# Fitting an antibody to the loops and helices of a Bacillota protein

A tryptophan sits between a tyrosine and a phenylalanine on a helix of our target, a cytoplasmic protein from Bacillota. This aromatic patch, a second helix and some acidic loops form the site for a designed antibody Fv.

Target sequence: MMEYIKAHKYSSNHRNQLLRDKKCGCFYCLKIFSPKEIVDWVEDIGGTGICPYCGTDSIISESSGYQITKEFLIEMKNYWFNKNNNE

Starting antibody: VH: QVQLVESGPEMRKPGESLKISCKTSGYTFTFFWIAWVRQLPGKGLQWMGIIDPEDGDTRYHPSVQGHVTMSTDSSLTTAYLQWSSLKASDTGIYYCARVIFSSSGELKIDSWGQGTLVTVSS VL: DIQLTQSPDSLAVSLGERATINCKSSQSLLESDLEVNLLAWYQHKSGQPPKLLFFWASQRASGVSDRFSGSGSGTDFTLTIDNLQAEDVALYYCQHSDSKPVNFGQGTKLEIK

Backbone model:
């Protein structure tokens, strides 16, 4: 399975990871930023951070074990958002 | 801290207009859609539709298309549901709800208003 | 358009016993990449807003008792309430979250026998 497919499971229920990490990125708007900028959270089991720039539940952080780079975020965007755009 | 507070109970006669409100707080209003869900007497929950406060994109369930209007006011962080001409069959409880369109394609409701009782009778 | 059919429409169960509610979808709700089912369960008590019980068919929401369990896959789903308590009297709904328009099941009324 491609790494950018597997990485999606680290974009939800991740409040604890985000509170500990210094770096995260959004795979919709491609911004890389500090988790401290997150204001909005989904009221779910583990707390899901909402991107403060675009409002999408698409944040991954360094605790995921994946590199938080623009290139990786672009791969995730192309797979997860372009695959769903024609629904 | 997320709250959706709906306007109080309403009593009306058939043919009258009505606008009820859903005041939100504790989150970024334009990042989440607002759904309206109703429960008519003796019936289950019925999805009425959703509105995106960011751009006003509104999607009505066919059962209420053309009968109700959904709108928002971002300066007041408030969503509205309105009728230009109520029917007795509109009697019921109307809930607003905060909606997440997940990146997985899932639609999820994570917060609800307390409900507004609307009574329409002669 | 995805249709959800619940069964039974109503049931009465003695305190301390098990209640079982079924939900059948006209189409599979399985999301293949994530391997989760896009089905939620709600509890609606009189005078209160609906309360989320489960999402992804079996993932318990915050604050939901372990007496409740959700199971099933594809088109067939089950909500089970063990050791039924008086506070469990409510209407119960399944809801798909996969396509538009979004629909609730018709609801199941649970009463104490």
């Amino acid at each position: 399975m491609m790494e950018y497919i597997k990485a999606h499971k680290y974009s939800s229920n991740h409040r604890n990871q985000l509170l500990r990490d210094k770096k995260c990125g959004c795979f919709y708007c491609l911004k890389i930023f500090s988790p401290k900028e997150i204001v909005d959270w989904v009221e779910d089991i583990g707390g899901t951070g909402i991107c403060p720039y675009c409002g999408t539940d698409s944040i991954i952080s360094e605790s995921s074990g994946y590199q938080i780079t623009k290139e990786f975020l672009i791969e995730m965007k192309n797979y997860w958002f372009n695959k769903n755009n024609n629904e | 801290q997320v709250q959706l507070v709906e306007s109080g109970p309403e009593m009306r006669k058939p043919g009258e207009s009505l606008k009820i409100s859903c005041k939100t707080s504790g989150y970024t209003f334009t990042f989440f859609w607002i759904a309206w869900v109703r429960q008519l007497p003796g019936k289950g929950l019925q999805w009425m539709g959703i509105i995106d406060p960011e751009d006003g994109d509104t999607r009505y369930h066919p059962s209420v298309q053309g009968h109700v209007t959904m709108s928002t006011d971002s300066s007041l962080t408030t969503a509205y549901l309105q009728w230009s001409s109520l029917k007795a069959s509109d009697t019921g409880i109307y809930y607003c709800a905060r909606v997440i369109f997940s990146s997985s394609g899932e639609l999820k409701i994570d917060s609800w208003g307390q409900g507004t009782l609307v009574t329409v009778s002669s | 358009d995805i249709q959800l059919t619940q069964s039974p429409d109503s049931l009465a169960v003695s305190l301390g016993e098990r209640a079982t509610i079924n939900c059948k979808s006209s189409q599979s709700l399985l999301e293949s990449d994530l391997e989760v089912n896009l089905l939620a369960w709600y509890q609606h008590k009189s005078g209160q807003p609906p309360k989320l019980l489960f999402f992804w068919a079996s993932q318990r929401a915050s604050g939901v008792s372990d007496r409740f369990s959700g199971s099933g896959s594809g088109t067939d789903f089950t909500l089970t309430i063990d050791n039924l308590q008086a506070e469990d009297v409510a209407l119960y709904y399944c809801q798909h979250s996969d396509s538009k328009p979004v629909n609730f099941g018709q609801g199941t009324k649970l009463e104490i026998k």

Every structure and binding effect here is computed, and none comes from a measurement. Antibody residues are labelled heavy or light and numbered sequentially along each chain; all other residues belong to the target. In each round, a script makes substitutions in the working design, meaning the best one so far, and the variant is compared with it.

## The heavy chain and the target's loops

Round 1 puts tryptophan in place of heavy Tyr27, aspartate in place of heavy Phe31 and arginine in place of heavy Phe32. The tyrosine grazes Asp40, heavy Phe31 lies against Pro52, Cys54 and Gly55, and heavy Phe32 rests on Asp40 and Ile50. The variant is predicted to bind far worse and is dropped. It has no reliable bound structure, but replacing two packed rings with charges plausibly costs nonpolar contact.

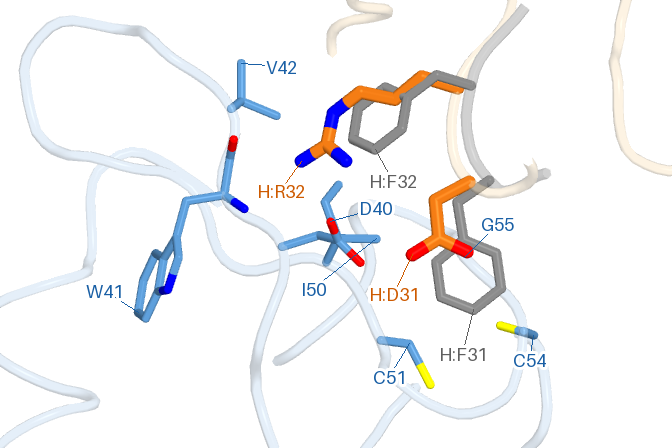
Aspartate in place of heavy Phe31 and arginine in place of heavy Phe32, overlaid on the earlier pose near Asp40, Ile50 and Cys54, with old side chains gray, new ones orange and target residues blue. Dashes in these pictures mark polar contacts in a single prediction; the text counts only contacts that most of the models share.

Round 2 tries tyrosine in place of heavy Ser102, which hydrogen bonds to Asp57. The modeled complex suggests essentially unchanged binding, so the serine stays. The tyrosine leans on Asp57 and hydrogen bonds to Asp44, which heavy Lys108 now touches too. These gains may simply offset the lost bond.

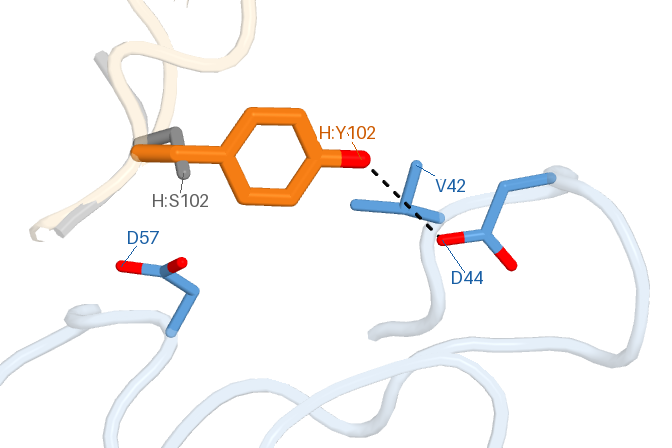
Tyrosine in place of heavy Ser102, with target Val42, Asp44 and Asp57.

## Light CDR1 and the aromatic helix

Round 3 combines glutamate in place of heavy Arg98, tryptophan in place of light Asp33 and isoleucine in place of light Arg60. Heavy Arg98 hydrogen bonds to the Trp41 backbone, and light Arg60 brushes Ile45. Light Asp33 sits against Tyr79 and Trp80, hydrogen bonding to the former. Predicted engagement of the target wanes sharply, and no dependable pose emerges. Glutamate cannot donate arginine's hydrogen bond and tryptophan may crowd the helix, though their effects cannot be separated.

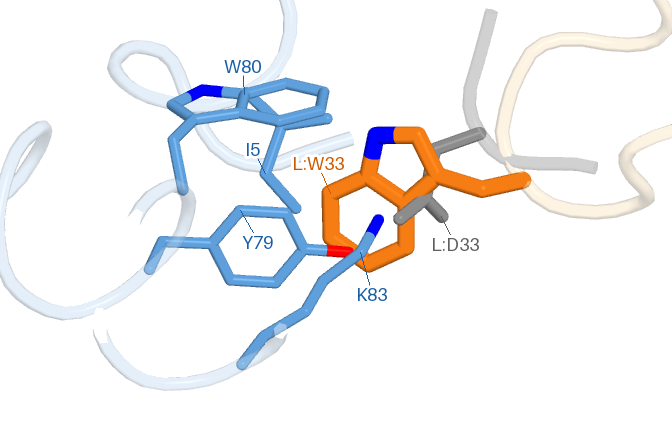
Tryptophan in place of light Asp33, overlaid on the earlier pose beside target Tyr79, Trp80 and Lys83.

Round 4 brings methionine in place of light Glu31, glycine in place of light Asp33 and proline in place of light Leu34. The glutamate has no lasting contact, the aspartate meets Tyr79 and Trp80, and the leucine lies against His8 and Trp80. In a word, the prediction is worse. The variant's placement is uncertain; flexible glycine next to rigid proline may reshape the loop.

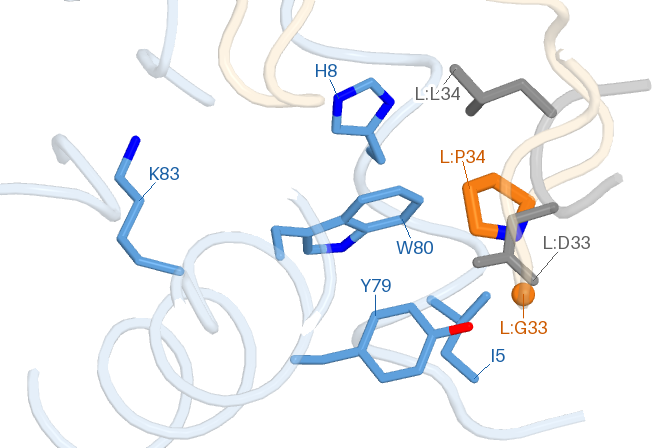
Glycine in place of light Asp33 and proline in place of light Leu34, with target His8, Tyr79 and Trp80.

Round 5 puts leucine in place of heavy Phe32, aspartate in place of heavy Ser111 and proline in place of light Asp33. The phenylalanine covers Asp40 and Ile50, the serine has no regular partner, and light Asp33 bonds to Tyr79 beside Trp80. Make these substitutions, and predicted binding goes down steeply, so the starting antibody remains the working design. Without a trustworthy pose, I can only suspect that both chains lose some grip.

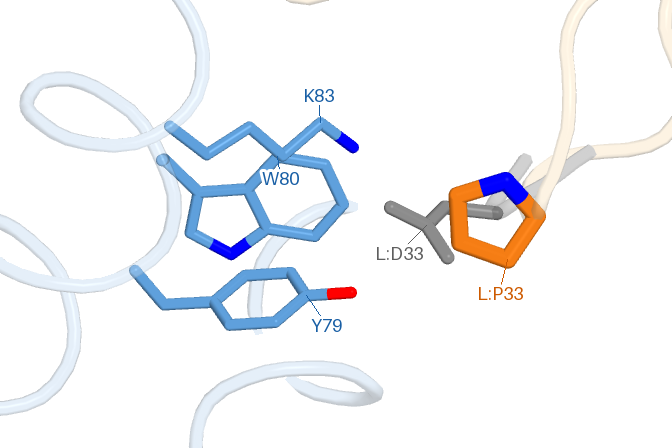
Proline in place of light Asp33, overlaid on the earlier pose near target Tyr79, Trp80 and Lys83.

## Heavy CDR3 around Asp57

Round 6 pairs leucine in place of heavy Phe32, the ring on Asp40 and Ile50, with valine in place of heavy Ser103. This serine hydrogen bonds to His8 and Asp57, nestles against Phe27 and Phe81, and also bonds to Asp57 through its backbone. The variant is predicted to bind far worse, with no convincing placement. Valine lacks the hydroxyl those side-chain bonds need, but the leucine, also present in round 5, could be responsible too.

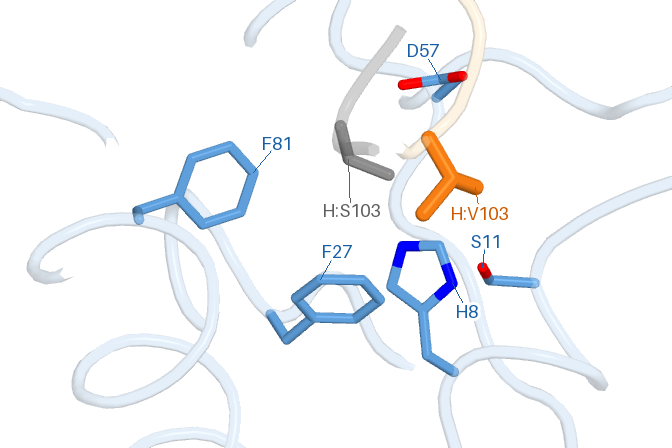
Valine in place of heavy Ser103, overlaid on the earlier pose among target His8, Phe27, Asp57 and Phe81.

Round 7 brings lysine in place of heavy Phe101, histidine in place of light Asn37 and proline in place of light Ala61. The phenylalanine skims Asp57, the asparagine has no persistent contact, and the alanine grazes Ile45. The modeled complex suggests much tighter binding, and all three enter the working design.

The lysine rests on Thr56, and its backbone hydrogen bonds to that of Asp57. The histidine still finds no steady partner, while the proline brushes Asp44. Light Ser62 gains a bond to the Asp44 backbone, and heavy Asp110 loses one to the Glu43 backbone. A positive charge plausibly suits these acidic loops, but the credit belongs to the trio.

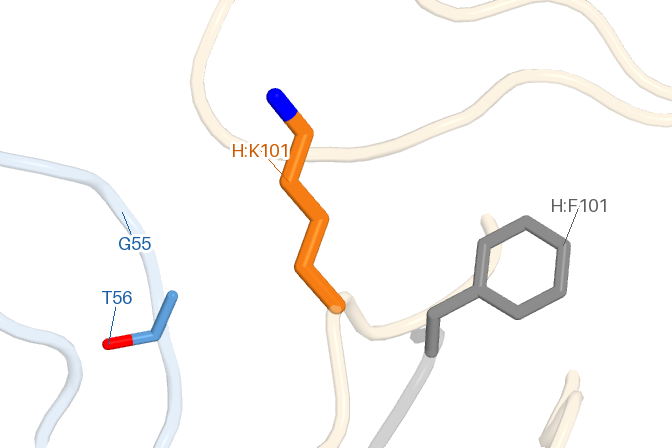
Lysine in place of heavy Phe101, with target Gly55 and Thr56.

Round 8 tries aspartate in place of heavy Ser103, alanine in place of heavy Ser104 and threonine in place of light Leu34. All three old residues meet His8: the first bonds to it and Asp57, the second grazes it, and the third lies against it and Trp80. Computed engagement falls away sharply, and the variant is discarded. No clear pose results, though a new carboxylate beside Asp57 would probably be repelled.

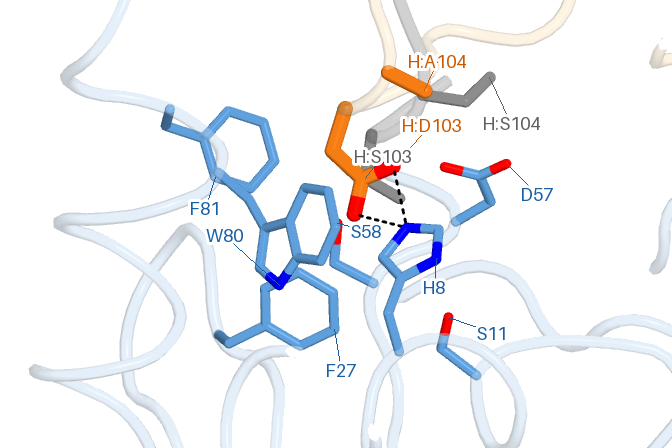
Aspartate in place of heavy Ser103 and alanine in place of heavy Ser104, with target His8, Phe27, Asp57 and Phe81.

## The Trp80 patch and the interface rim

Round 9 isolates threonine in place of light Leu34, the neighbor of His8 and Trp80. My short summary of the prediction is far worse, so leucine stays. Threonine keeps Trp80 but loses His8. Elsewhere, light Phe55 leaves Ile45 and light Ser62 loses its bond, although heavy Asp110 regains Glu43. A shorter, more polar side chain probably fits this patch poorly and shifts the antibody's seating.

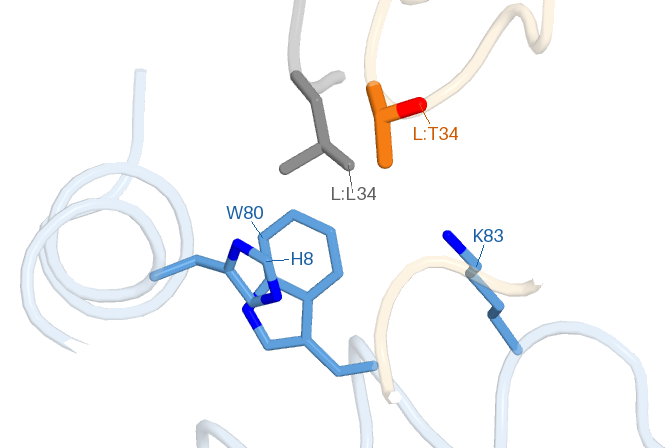
Threonine in place of light Leu34, with target His8, Trp80 and Lys83.

Round 10 puts alanine in place of heavy Ser102, which bonds to Asp57, and proline in place of light Ser32, which has no stable contact. Make this pair, and predicted binding goes up; both are carried forward. Alanine only brushes Asp57 and proline gains no partner, so contacts do not explain the result. Proline might steady its loop, but neither substitution is tested alone.

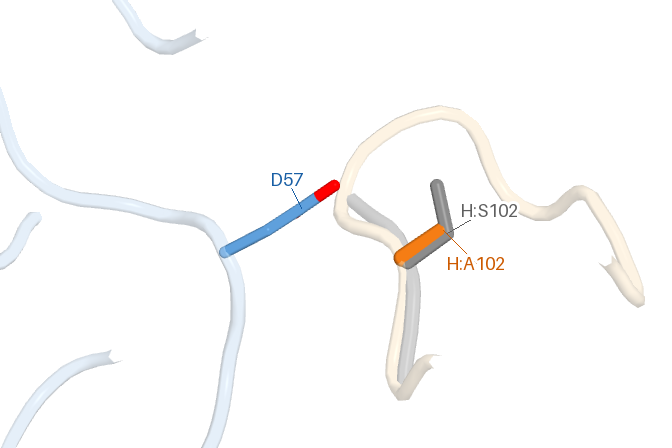
Alanine in place of heavy Ser102, beside target Asp57.

Round 11 tries arginine in place of heavy Trp33, which makes no sustained target contact. The variant is predicted to bind better and becomes the working design. Arginine makes no sustained contact either. Longer-range attraction to the acidic loops is possible, but that is a guess.

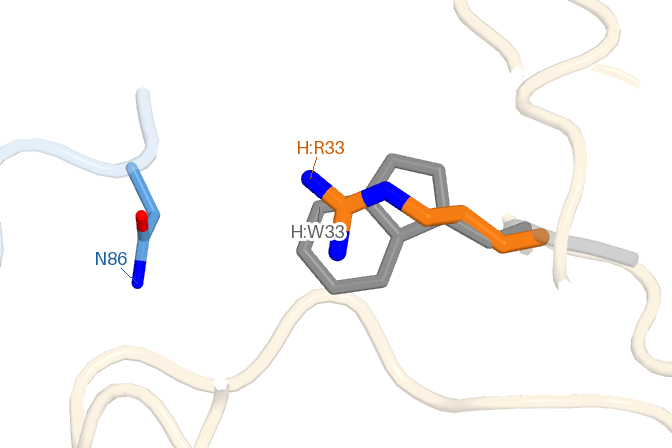
Arginine in place of heavy Trp33, with target Asn86.

## From Val42 to the Phe27 pocket

Round 12 combines threonine in place of heavy Lys101, which meets Thr56 and Asp57, with tyrosine in place of heavy Ser103. The serine still sits among His8, Phe27, Asp57 and Phe81, and its backbone now also bonds to Asn84. The modeling suggests much looser binding and offers no reliable pose. Tyrosine may be too large here, and losing the lysine may add to the cost.

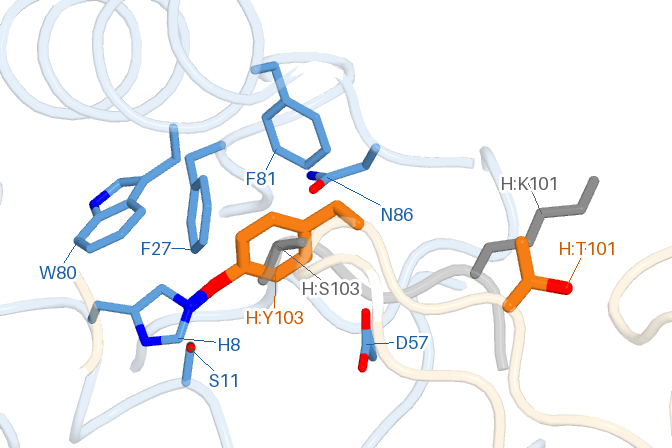
Tyrosine in place of heavy Ser103 and threonine in place of heavy Lys101, with target His8, Phe27, Asp57 and Phe81.

Round 13 puts valine in place of heavy Ile100, which rests on Val42 and Asp57. Predicted engagement persists about unchanged, and isoleucine is retained. Valine reaches both partners, so the extra carbon seems to add little.

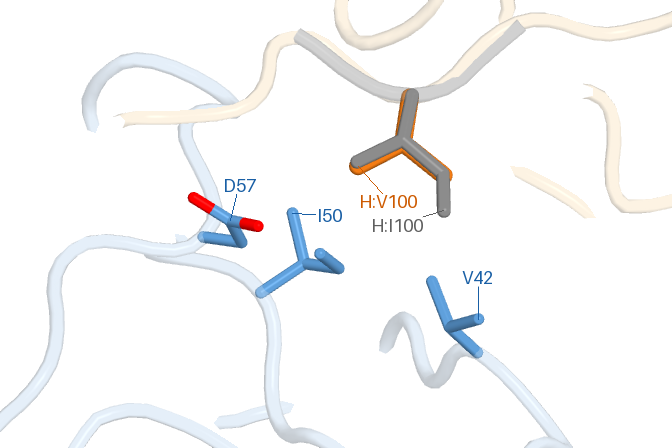
Valine in place of heavy Ile100, with target Val42, Ile50 and Asp57.

Round 14 pairs tyrosine in place of heavy Ser103, the partner of His8 and Asp57, with glutamine in place of light Asp33. Besides meeting Tyr79 and Trp80, that aspartate now touches Ile5 and forms a salt bridge with Lys83. Put briefly, the prediction is far worse, and neither is kept.

Tyrosine lies among the target's rings and bonds to His8, but the side-chain bond to Asp57 is gone. Glutamine stays against Tyr79 and Trp80 without the hydrogen bond or salt bridge. Extra aromatic contact apparently cannot make up for the missing polar interactions.

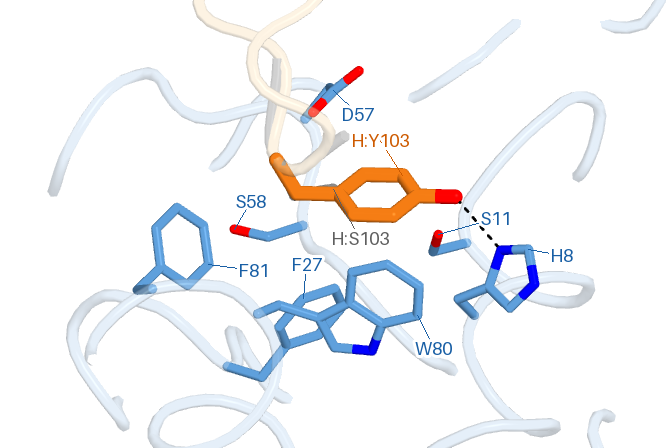
Tyrosine in place of heavy Ser103, among target His8, Phe27, Asp57, Trp80 and Phe81.

## The helical face and the Asp40 flank

Round 15 tries phenylalanine in place of light Leu34, against His8 and Trp80. Make this substitution, and expected binding drops a long way, leaving the working design as it is. The ring keeps both partners, and the heavy chain gains contact with Glu43. However, light Asp33 loses Ile5, heavy Lys101 loses Thr56, and heavy Phe31 loses a contact it has acquired with Tyr53. As with threonine, a mismatched shape seems to reseat the antibody.

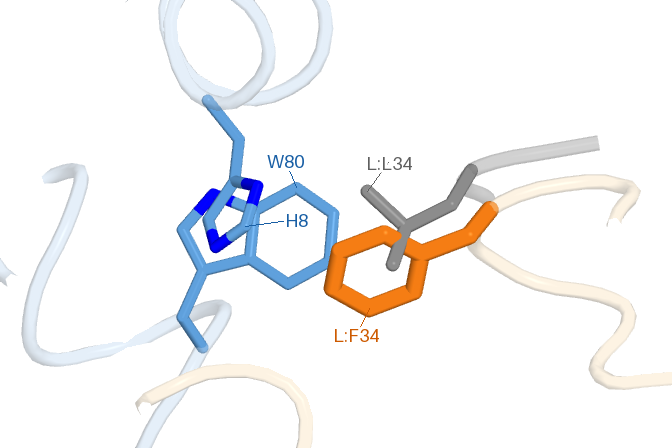
Phenylalanine in place of light Leu34, with target His8 and Trp80.

Round 16 brings phenylalanine in place of heavy Thr28, arginine in place of light Asp33 and methionine in place of light Phe55. The threonine hydrogen bonds to Asp40, the aspartate holds Tyr79 and Lys83, and light Phe55 covers Ile45. The variant is predicted to bind far worse and is set aside.

The new phenylalanine has no steady contact, and methionine lies on Asp44. Arginine bonds to the Tyr79 backbone but gives up the salt bridge, and Lys83 may repel it. Heavy Phe32 also loses its contacts, while heavy Arg98 trades Trp41 for a salt bridge with Asp40, so no single cause stands out.

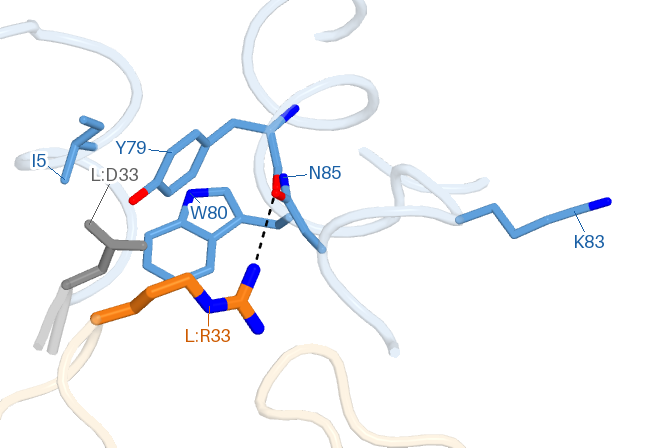
Arginine in place of light Asp33, with target Tyr79, Trp80 and Lys83.

## The whole interface

The best design comes from round 11 and is predicted to bind far better than the start, in a well-defined pose. It carries heavy Arg33, Lys101 and Ala102, plus light Pro32, His37 and Pro61.

Final antibody: VH: QVQLVESGPEMRKPGESLKISCKTSGYTFTFFRIAWVRQLPGKGLQWMGIIDPEDGDTRYHPSVQGHVTMSTDSSLTTAYLQWSSLKASDTGIYYCARVIKASSGELKIDSWGQGTLVTVSS VL: DIQLTQSPDSLAVSLGERATINCKSSQSLLEPDLEVHLLAWYQHKSGQPPKLLFFWASQRPSGVSDRFSGSGSGTDFTLTIDNLQAEDVALYYCQHSDSKPVNFGQGTKLEIK

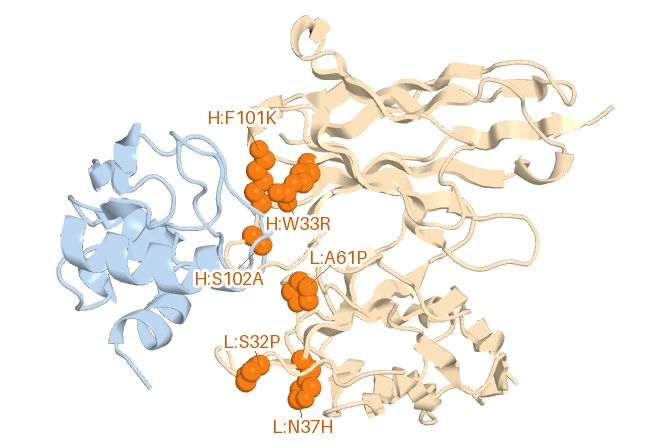
The final complex, with the target pale blue, the antibody pale orange and side chains that differ from the start as orange spheres.

The clearest predicted preference is for light Leu34, a medium-sized aliphatic side chain against His8 and Trp80; threonine and phenylalanine each cost heavily on their own. The predictions also favor a small hydroxyl at heavy 103, linking His8 and Asp57, and a short acid at light 33, meeting Tyr79 and Lys83. Every replacement at those positions fares worse, though always alongside other substitutions.

Along the target's loops, the favored design keeps aromatic rings at heavy 31, heavy 32 and light 55, with hydrogen bonds from heavy Thr28, heavy Arg98, light Ser62 and the heavy Lys101 backbone. Heavy 100 accepts a smaller aliphatic residue, and heavy 102 tolerates varied sizes.

The predictions thus favor keeping those anchors and exploring beside them, where the gains come with added positive charge or prolines. They argue against resizing light Leu34, removing the charge of light Asp33, putting bulk or acid at heavy 103, and trading the heavy chain's packed rings for charges.